Biochemist: The target is bL21, a protein of the bacterial large ribosomal subunit, and the binder is an antibody Fv, with heavy (HC) and light (LC) chains each numbered sequentially.

Target: MYAVVETGGAQFTVEEGSLIRIQKIDGASGDKVTLDKVLLISDGDKAEVGRPYIERASVEAELVAQDKADKVMTFRYKRRTKSRRTIGHRQAYTELKITRINAPR

Starting design: VH: QVQLQQSGAELMKPGASVKISCKATGYTYTLYLAEWVKQRPGHGLEWIGEILPEFNIKHYNEKFKGKATFTADKSSNTAYMQLSSLTSEDSAVYYCARYFLSEGEIGYYWGQGTSVTVSS VL: DIKMTQSPSSMYASLGERVTITCKASQDISNYLNWFQQKPGKSPKTLIYRATNLMDGVPSRFSGSGSGQDYSLTISSLEYEDMGIYYCLQEKGLPLTFGSGTKLEIK

The predicted pose of the binder on its target:
Amino acid sequence: MYAVVETGGAQFTVEEGSLIRIQKIDGASGDKVTLDKVLLISDGDKAEVGRPYIERASVEAELVAQDKADKVMTFRYKRRTKSRRTIGHRQAYTELKITRINAPR
Amino acid sequence: QVQLQQSGAELMKPGASVKISCKATGYTYTLYLAEWVKQRPGHGLEWIGEILPEFNIKHYNEKFKGKATFTADKSSNTAYMQLSSLTSEDSAVYYCARYFLSEGEIGYYWGQGTSVTVSS
Amino acid sequence: DIKMTQSPSSMYASLGERVTITCKASQDISNYLNWFQQKPGKSPKTLIYRATNLMDGVPSRFSGSGSGQDYSLTISSLEYEDMGIYYCLQEKGLPLTFGSGTKLEIK
């Protein structure tokens, strides 16, 4: 069984046990997180497609880390102004482990 | 700006097949659900079916099984519908329609339509 | 199949009048209902998705309401550009099914 979820403006294909990195949210390691914007659930034989979301579906996860990504080198082209500026900004992210996919009913 | 660009009008002979395209232009995300709809005067709007190419998911209205076949080319963001064994009953305007999900925005957009005319 | 009963089939209304169009589903569709406008010779334009959510660029005089089996599209003050045919579509169950349409004309 897998699902597609939307969080932080991005979409993730997940199954039980998946690790995903999402846009940072508040919380500590071990916290339970529920992702309720579910776009697709499939068990391999049947698929339910969201319109745009599947009502009463959810994905449960555990928050496992709060960290920052590696430096983003392309960030310095955002304005087409200067290539000389040093860009050392790291995007903050939350790492989640998917623990359960809840289909409607 | 997201746009759905369909292929042009088709004049077809009975018994032939036609393939209609629907290309998404602009920025699109992972879910590419394409809906196909038939419109004839006096018959309203009929749902033919849908394809979600990313996951090879296809659902057909039972009424159109054997008539319509969906395919897609993910590299060009193009969905296709083939209509086989054309008859005058297949003369209609065919639309594609699709949800777009982008940065928390939700849209449901329609293509411009493709007119298919099956001659006698 | 989920049957959609749309009413009225046609109507005349005056500029500035409040207009209401309804769709009733044969079963609960849990707000999986869209509203579309189609002008002569044009493709449909989505007005409302998920019963109540206004599409970007659609004037705020349009609103959607309802739940369960009963849904309405309201135009708070009719304008000339609102002439056309209005359809509902349920997305709760396959096959997706449309209402029969409401032709809106201005007196």

Where does it sit?

Structural biologist: On strands bearing the target's Y2, V4, Q11, T13, L39, L40, A47 and V49, and on a loop including R51, P52, Y53 and E55. HC covers the largely nonpolar strand surface, and both chains meet the loop. All structures and outcomes here are predictions, with no measured affinity behind them.

Biochemist: What does LC Y32N + R50D do?

Structural biologist: Predicted affinity falls sharply. LC Y32 lay against the target's R51 and E55, while LC R50 formed a salt bridge with E55. The variant cannot be placed reliably, but losing a ring and facing E55 with another acid could both contribute.

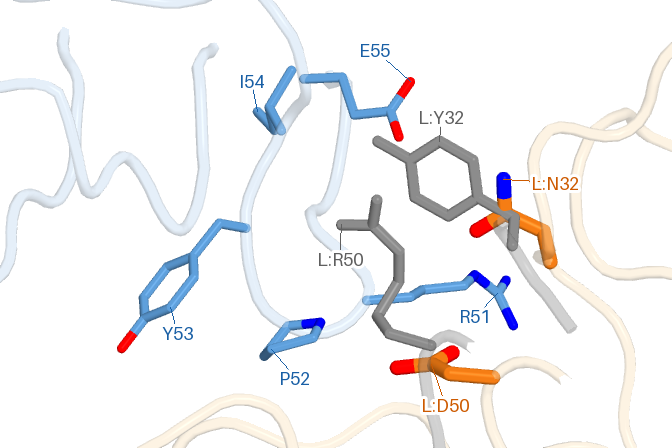
LC Y32N + R50D near target R51 and E55, with old side chains gray, new ones orange and target residues blue. Here and below, any dashes link polar atoms that lie close in one sampled model; the text follows the consensus of the predictions, so the two can differ.

Biochemist: And HC L33E + E103K?

Structural biologist: That is expected to hurt badly. HC L33 rested on the target's V49, and HC E103 only grazed G9. No dependable pose emerges. Burying a carboxylate against valine is a plausible cost, though the two mutations aren't separated.

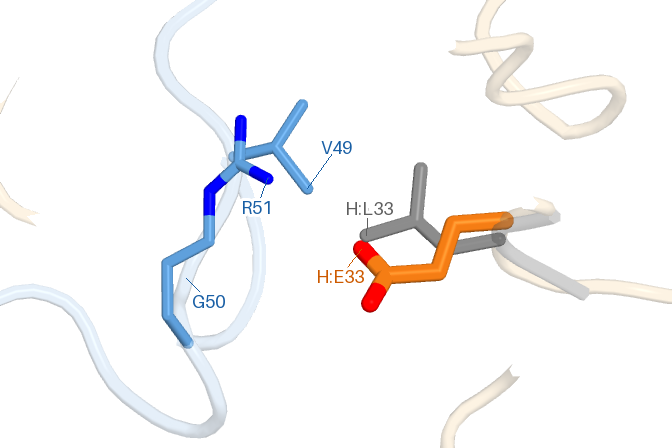
HC L33E, overlaid on the earlier pose, near target V49, G50 and R51.

Biochemist: What about LC L94Y, in CDR-L3?

Structural biologist: Predicted affinity rises, making this the working design. Tyrosine, like leucine, only brushes the target's R51, so the benefit may be indirect. LC E91 gains a salt bridge to R51, and the backbones of HC L101 and E103 gain hydrogen bonds to target Q11 and E6.

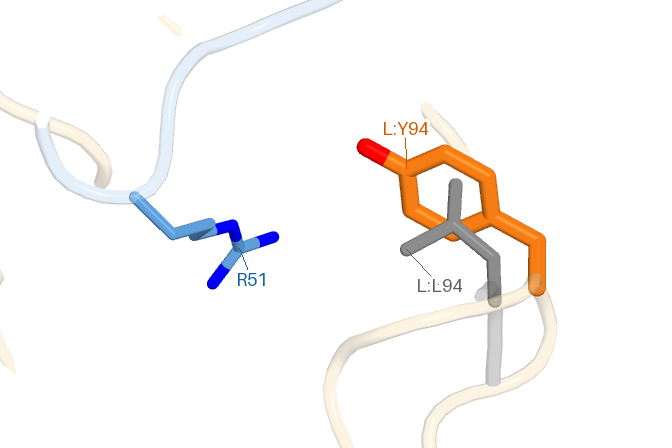
LC L94Y beside target R51.

Biochemist: Suppose we take LC Y32F + Y94F.

Structural biologist: The pair is computed to be strongly unfavorable. LC Y32 lay against the target's R51 and E55, with LC Y94 at the edge of R51, and now the pose is uncertain. Only hydroxyls are removed, so at least one probably matters.

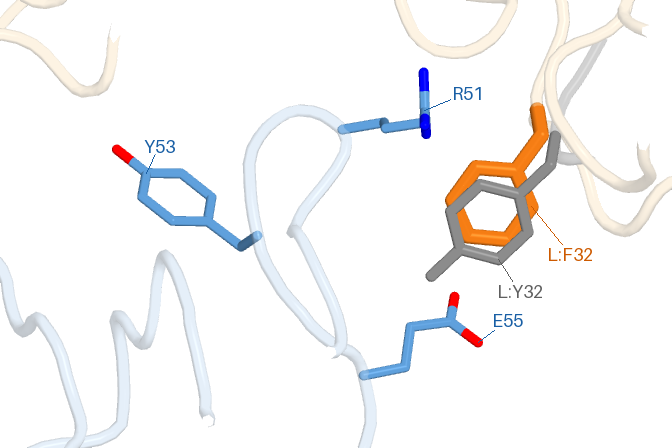
LC Y32F near target R51, Y53 and E55.

Biochemist: How does HC S102G + I106Y fare, in CDR-H3?

Structural biologist: It is expected to enhance affinity, and both mutations are kept. HC Y106 sits on the target's P52 as isoleucine did, and rings often stack well on proline. HC G102 still skims target E6 and Q11 and now grazes L39, which HC L101 stops packing against. Glycine may ease the loop's fit, but either mutation could be responsible.

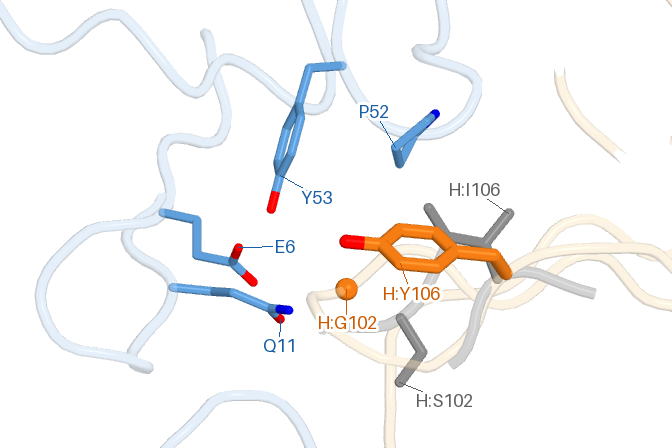
HC S102G + I106Y near target E6, Q11, P52 and Y53.

Biochemist: What happens with HC L101V?

Structural biologist: Predicted affinity drops steeply. Leucine reached the target's V49, whereas valine meets L39. The pose shifts, and the HC E103 backbone loses its hydrogen bond to target E6. A shorter side chain that branches near the backbone apparently seats this loop poorly.

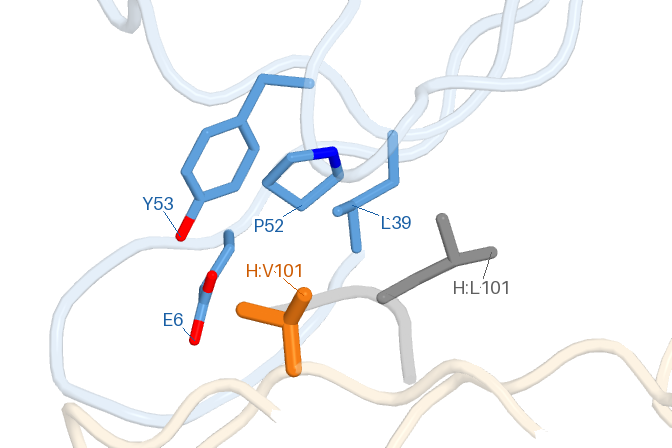
HC L101V, with the old binder overlaid on the new pose, near target E6, L39, P52 and Y53.

Biochemist: And HC Y99F + E105S?

Structural biologist: This step is expected to hurt. HC F99 still covers the target's R51 and P52 but cannot make tyrosine's hydrogen bond to the R51 backbone. LC Y32 also loses its bond to the target's Y53 backbone. HC 105 has no stable contact either way, so the missing hydroxyl is the likelier cause.

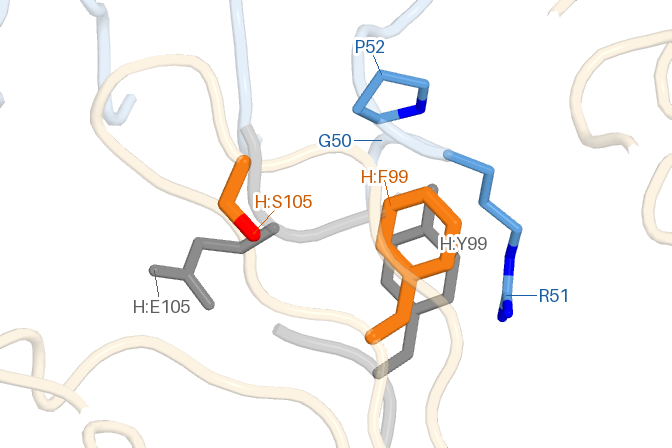
HC Y99F + E105S near target G50, R51 and P52.

Biochemist: What about HC F55Y + E105S?

Structural biologist: That is computed to be favorable, and both join the working design. HC Y55, in CDR-H2, keeps the ring against the target's Y2, V4, T13 and L40 and adds a hydrogen bond to T13. HC S105 brushes target P52, and HC L31 and L101 settle onto L39. LC R50 now bonds to the target's R51 backbone, while HC Y99 and LC Y32 lose their bonds to that loop's backbone. Neither mutation can take sole credit.

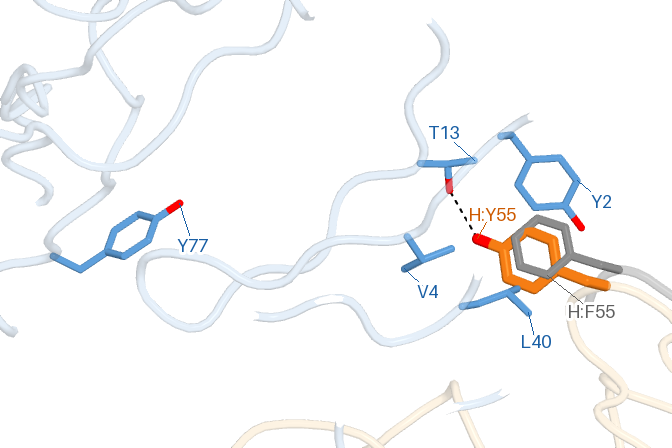
HC F55Y among target Y2, V4, T13 and L40.

Biochemist: How about HC Y99F + F100P?

Structural biologist: Predicted affinity holds about level, so the working design stands. HC F99 retains the packing on target R51 and P52, and HC 100 has no lasting contact as either residue. HC Y99 had already lost its hydrogen bond, which may be why the hydroxyl is now dispensable.

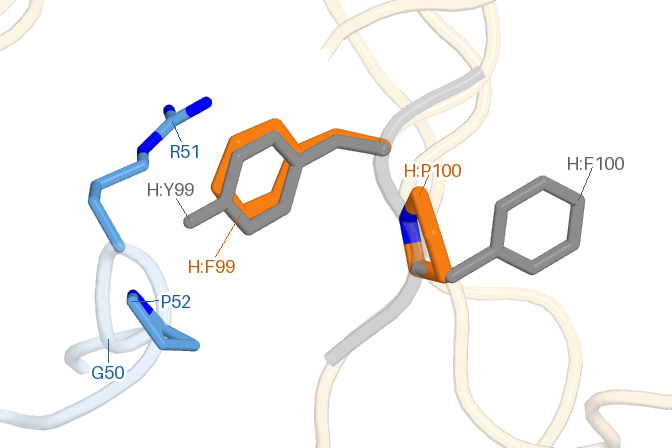
HC Y99F + F100P near target G50, R51 and P52.

Biochemist: And HC Y99F + LC E91D?

Structural biologist: Little change is expected, and neither is adopted. The HC ring stays on target R51 and P52, and the shorter LC acid still lies against R51. Both seem conservative enough to preserve the fit around that arginine.

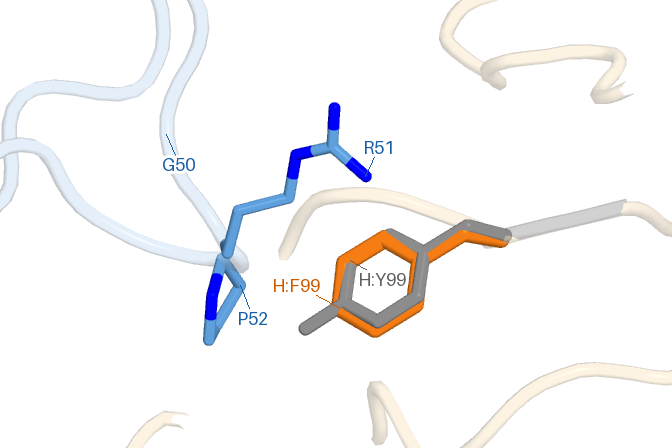
HC Y99F near target G50, R51 and P52.

Biochemist: What of LC E91D + L96F?

Structural biologist: Together they are expected to reduce affinity. LC D91 stays against the target's R51, and LC F96 presses on it where leucine hardly reached. Despite some new contacts, HC L31 and L101 leave target L39, and HC L52 leaves V49. Since LC E91D was tolerated in the previous pair, I suspect the bulky ring displaces the heavy chain.

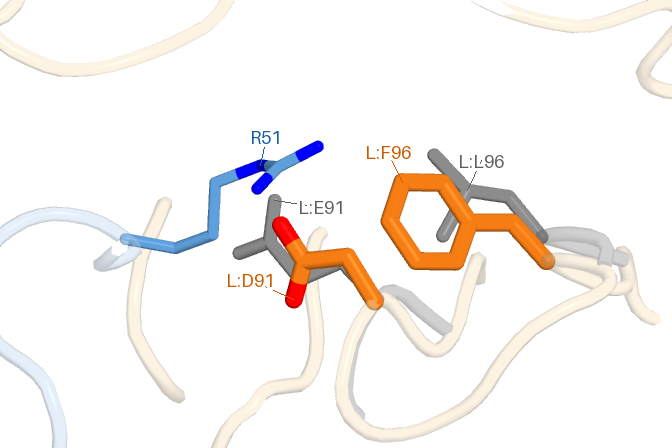
LC E91D + L96F beside target R51.

Biochemist: What does HC Y55F + LC M55K give?

Structural biologist: Essentially the same predicted affinity, so we keep the working design. HC F55 holds the same target patch but loses the hydrogen bond to T13, and LC 55 stays clear of the target. Unless the lysine compensates, that bond is worth little.

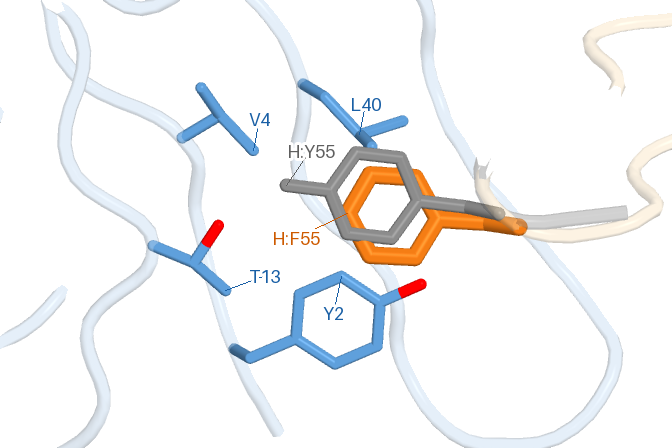
HC Y55F among target Y2, V4, T13 and L40.

Biochemist: And HC Y55F + G102S?

Structural biologist: Here predicted affinity falls a long way. The bond to target T13 goes again, and HC S102 no longer skims P52 and Y53 as glycine did. HC L33 loses target R51, HC L52 moves from V49 to L40, and HC H59 loses its bond to the A47 backbone. As HC Y55F was just tolerated, serine is the main suspect, perhaps restricting the loop's shape.

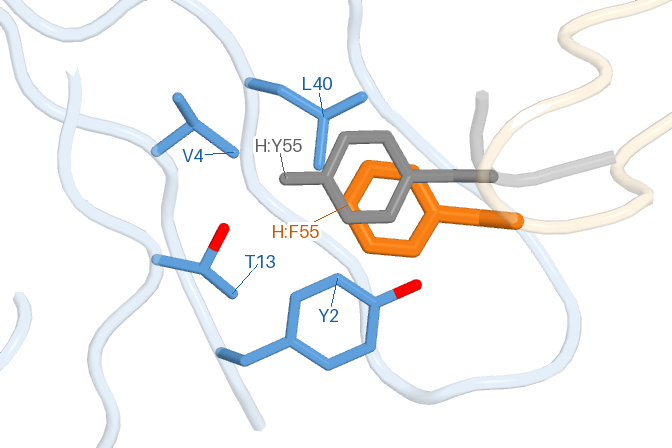
HC Y55F near target Y2, V4, T13 and L40.

Biochemist: What about HC L31I + L101I?

Structural biologist: They are computed to be highly unfavorable. Both leucines rested on the target's L39. HC I31 moves to Q11, while HC I101 keeps L39, adds P52 and bonds to Q11 through its backbone. Those contacts don't explain so large a loss. Branching near the backbone may be the trouble, as with valine at HC 101.

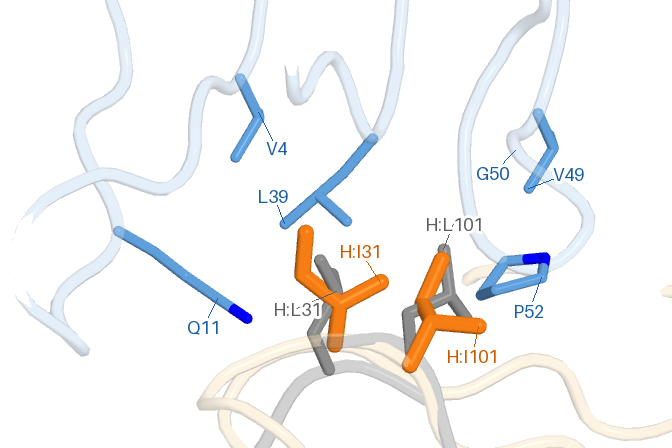
HC L31I + L101I near target V4, Q11, L39, V49 and P52.

Biochemist: And HC L31H + L33M, in CDR-H1?

Structural biologist: Predicted affinity falls. HC M33 keeps leucine's contacts with the target's V49 and R51, but HC H31 gives up L39 and only grazes Q11. HC Y55 also loses its bond to target T13. The more polar histidine may be a poor partner for L39.

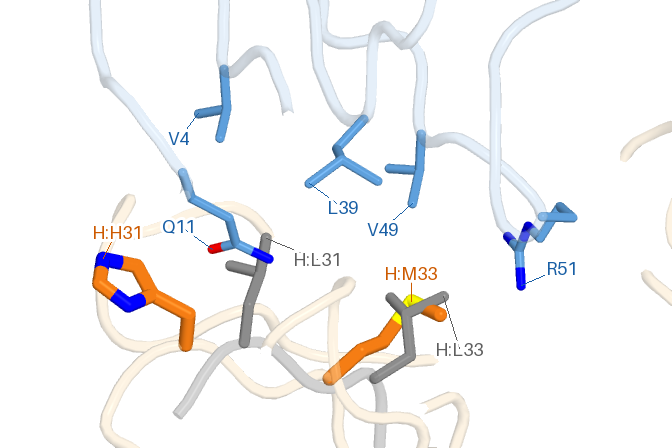
HC L31H + L33M near target Q11, L39, V49 and R51.

Biochemist: What does LC M55K do alone?

Structural biologist: It is computed to be about neutral and isn't kept. Neither residue makes lasting contact with the target, though HC Y99, E103 and S105 gain contacts along its loop. This suggests lysine wasn't masking a large cost of HC Y55F earlier.

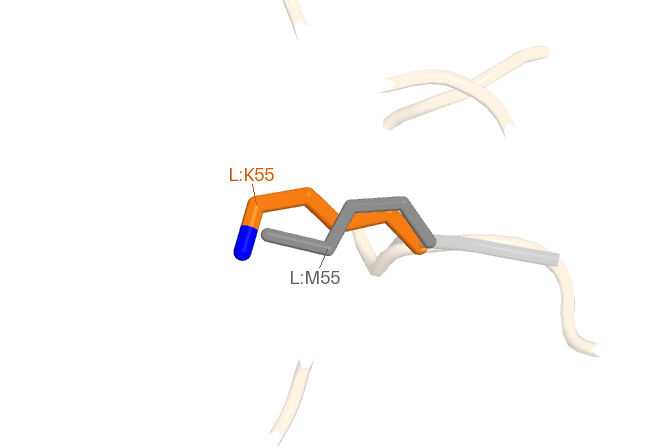
LC M55K, with no target residue close enough to draw.

Biochemist: How about HC Y55N + G102L?

Structural biologist: That is expected to reduce affinity severely, and no trustworthy pose remains. Asparagine removes the ring that covered the target's Y2, V4, T13 and L40. Leucine adds bulk where glycine ran close to E6, Q11, L39, P52 and Y53. Either could spoil the fit.

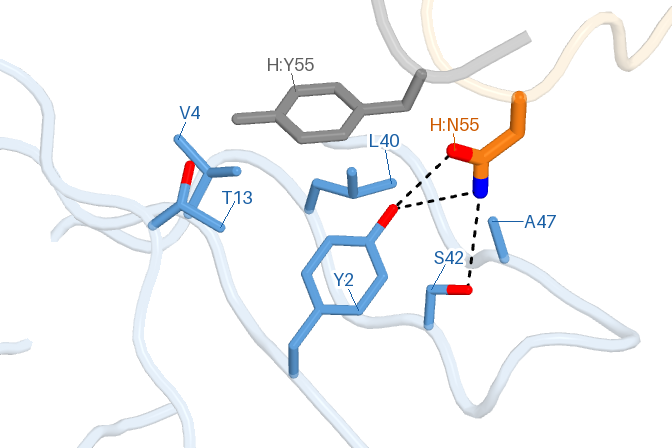
HC Y55N near target Y2, V4, T13 and L40.

Biochemist: And HC Y108F + LC Y94R?

Structural biologist: The pair is expected to hurt. HC 108 remains at the fringe of the target's R51. LC R94 trades light contact with V49 and R51 for a hydrogen bond to the A47 backbone, while HC L33 and LC R50 lose contacts with R51. Another positive charge near that arginine may be unwelcome, though the mutations aren't separated.

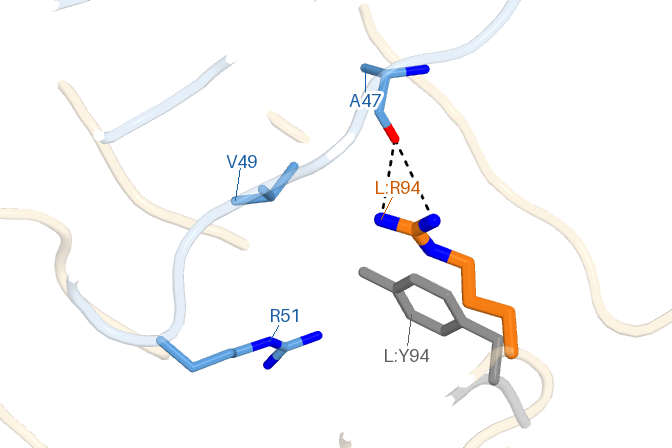
LC Y94R near target A47, V49 and R51.

Biochemist: Which design comes out best?

Structural biologist: The one carrying LC L94Y and HC F55Y + S102G + E105S + I106Y. Its predicted affinity is far above the starting design's, with moderate confidence in the modelled interface.

Final design: VH: QVQLQQSGAELMKPGASVKISCKATGYTYTLYLAEWVKQRPGHGLEWIGEILPEYNIKHYNEKFKGKATFTADKSSNTAYMQLSSLTSEDSAVYYCARYFLGEGSYGYYWGQGTSVTVSS VL: DIKMTQSPSSMYASLGERVTITCKASQDISNYLNWFQQKPGKSPKTLIYRATNLMDGVPSRFSGSGSGQDYSLTISSLEYEDMGIYYCLQEKGYPLTFGSGTKLEIK

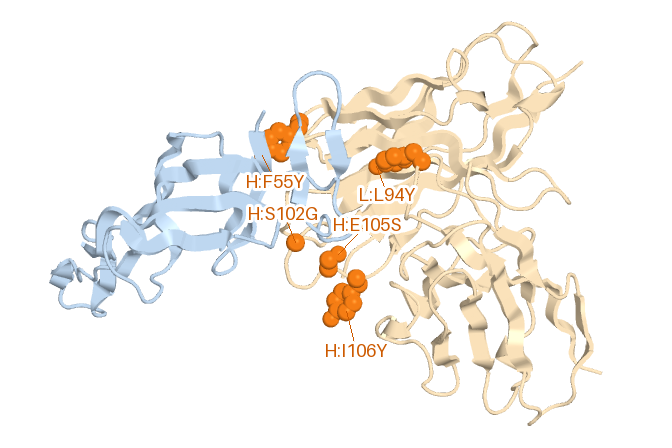
The final complex, with the target pale blue, the binder pale orange and side chains changed from the start as orange spheres.

Biochemist: So what does this target want from a binder?

Structural biologist: The predictions favor nonpolar cover for its strands: leucines at HC 31 and 101 against L39, HC L33 and L52 on V49, HC I57 on L40 and A47, and an aromatic ring at HC 55 over Y2, V4, T13 and L40, its hydroxyl apparently optional. The target's R51 is met by acids at HC 35, HC 50 and LC 91 and a ring at HC 99, and its E55 by LC Y32 and R50. Tyrosine at LC 94 and glycine at HC 102 are favored too.

They argue against valine at HC 101 and, less firmly because these mutations came in pairs, against isoleucine at HC 31 or 101, polar replacements for the nonpolar cover, an acid facing E55, and extra bulk or positive charge beside R51.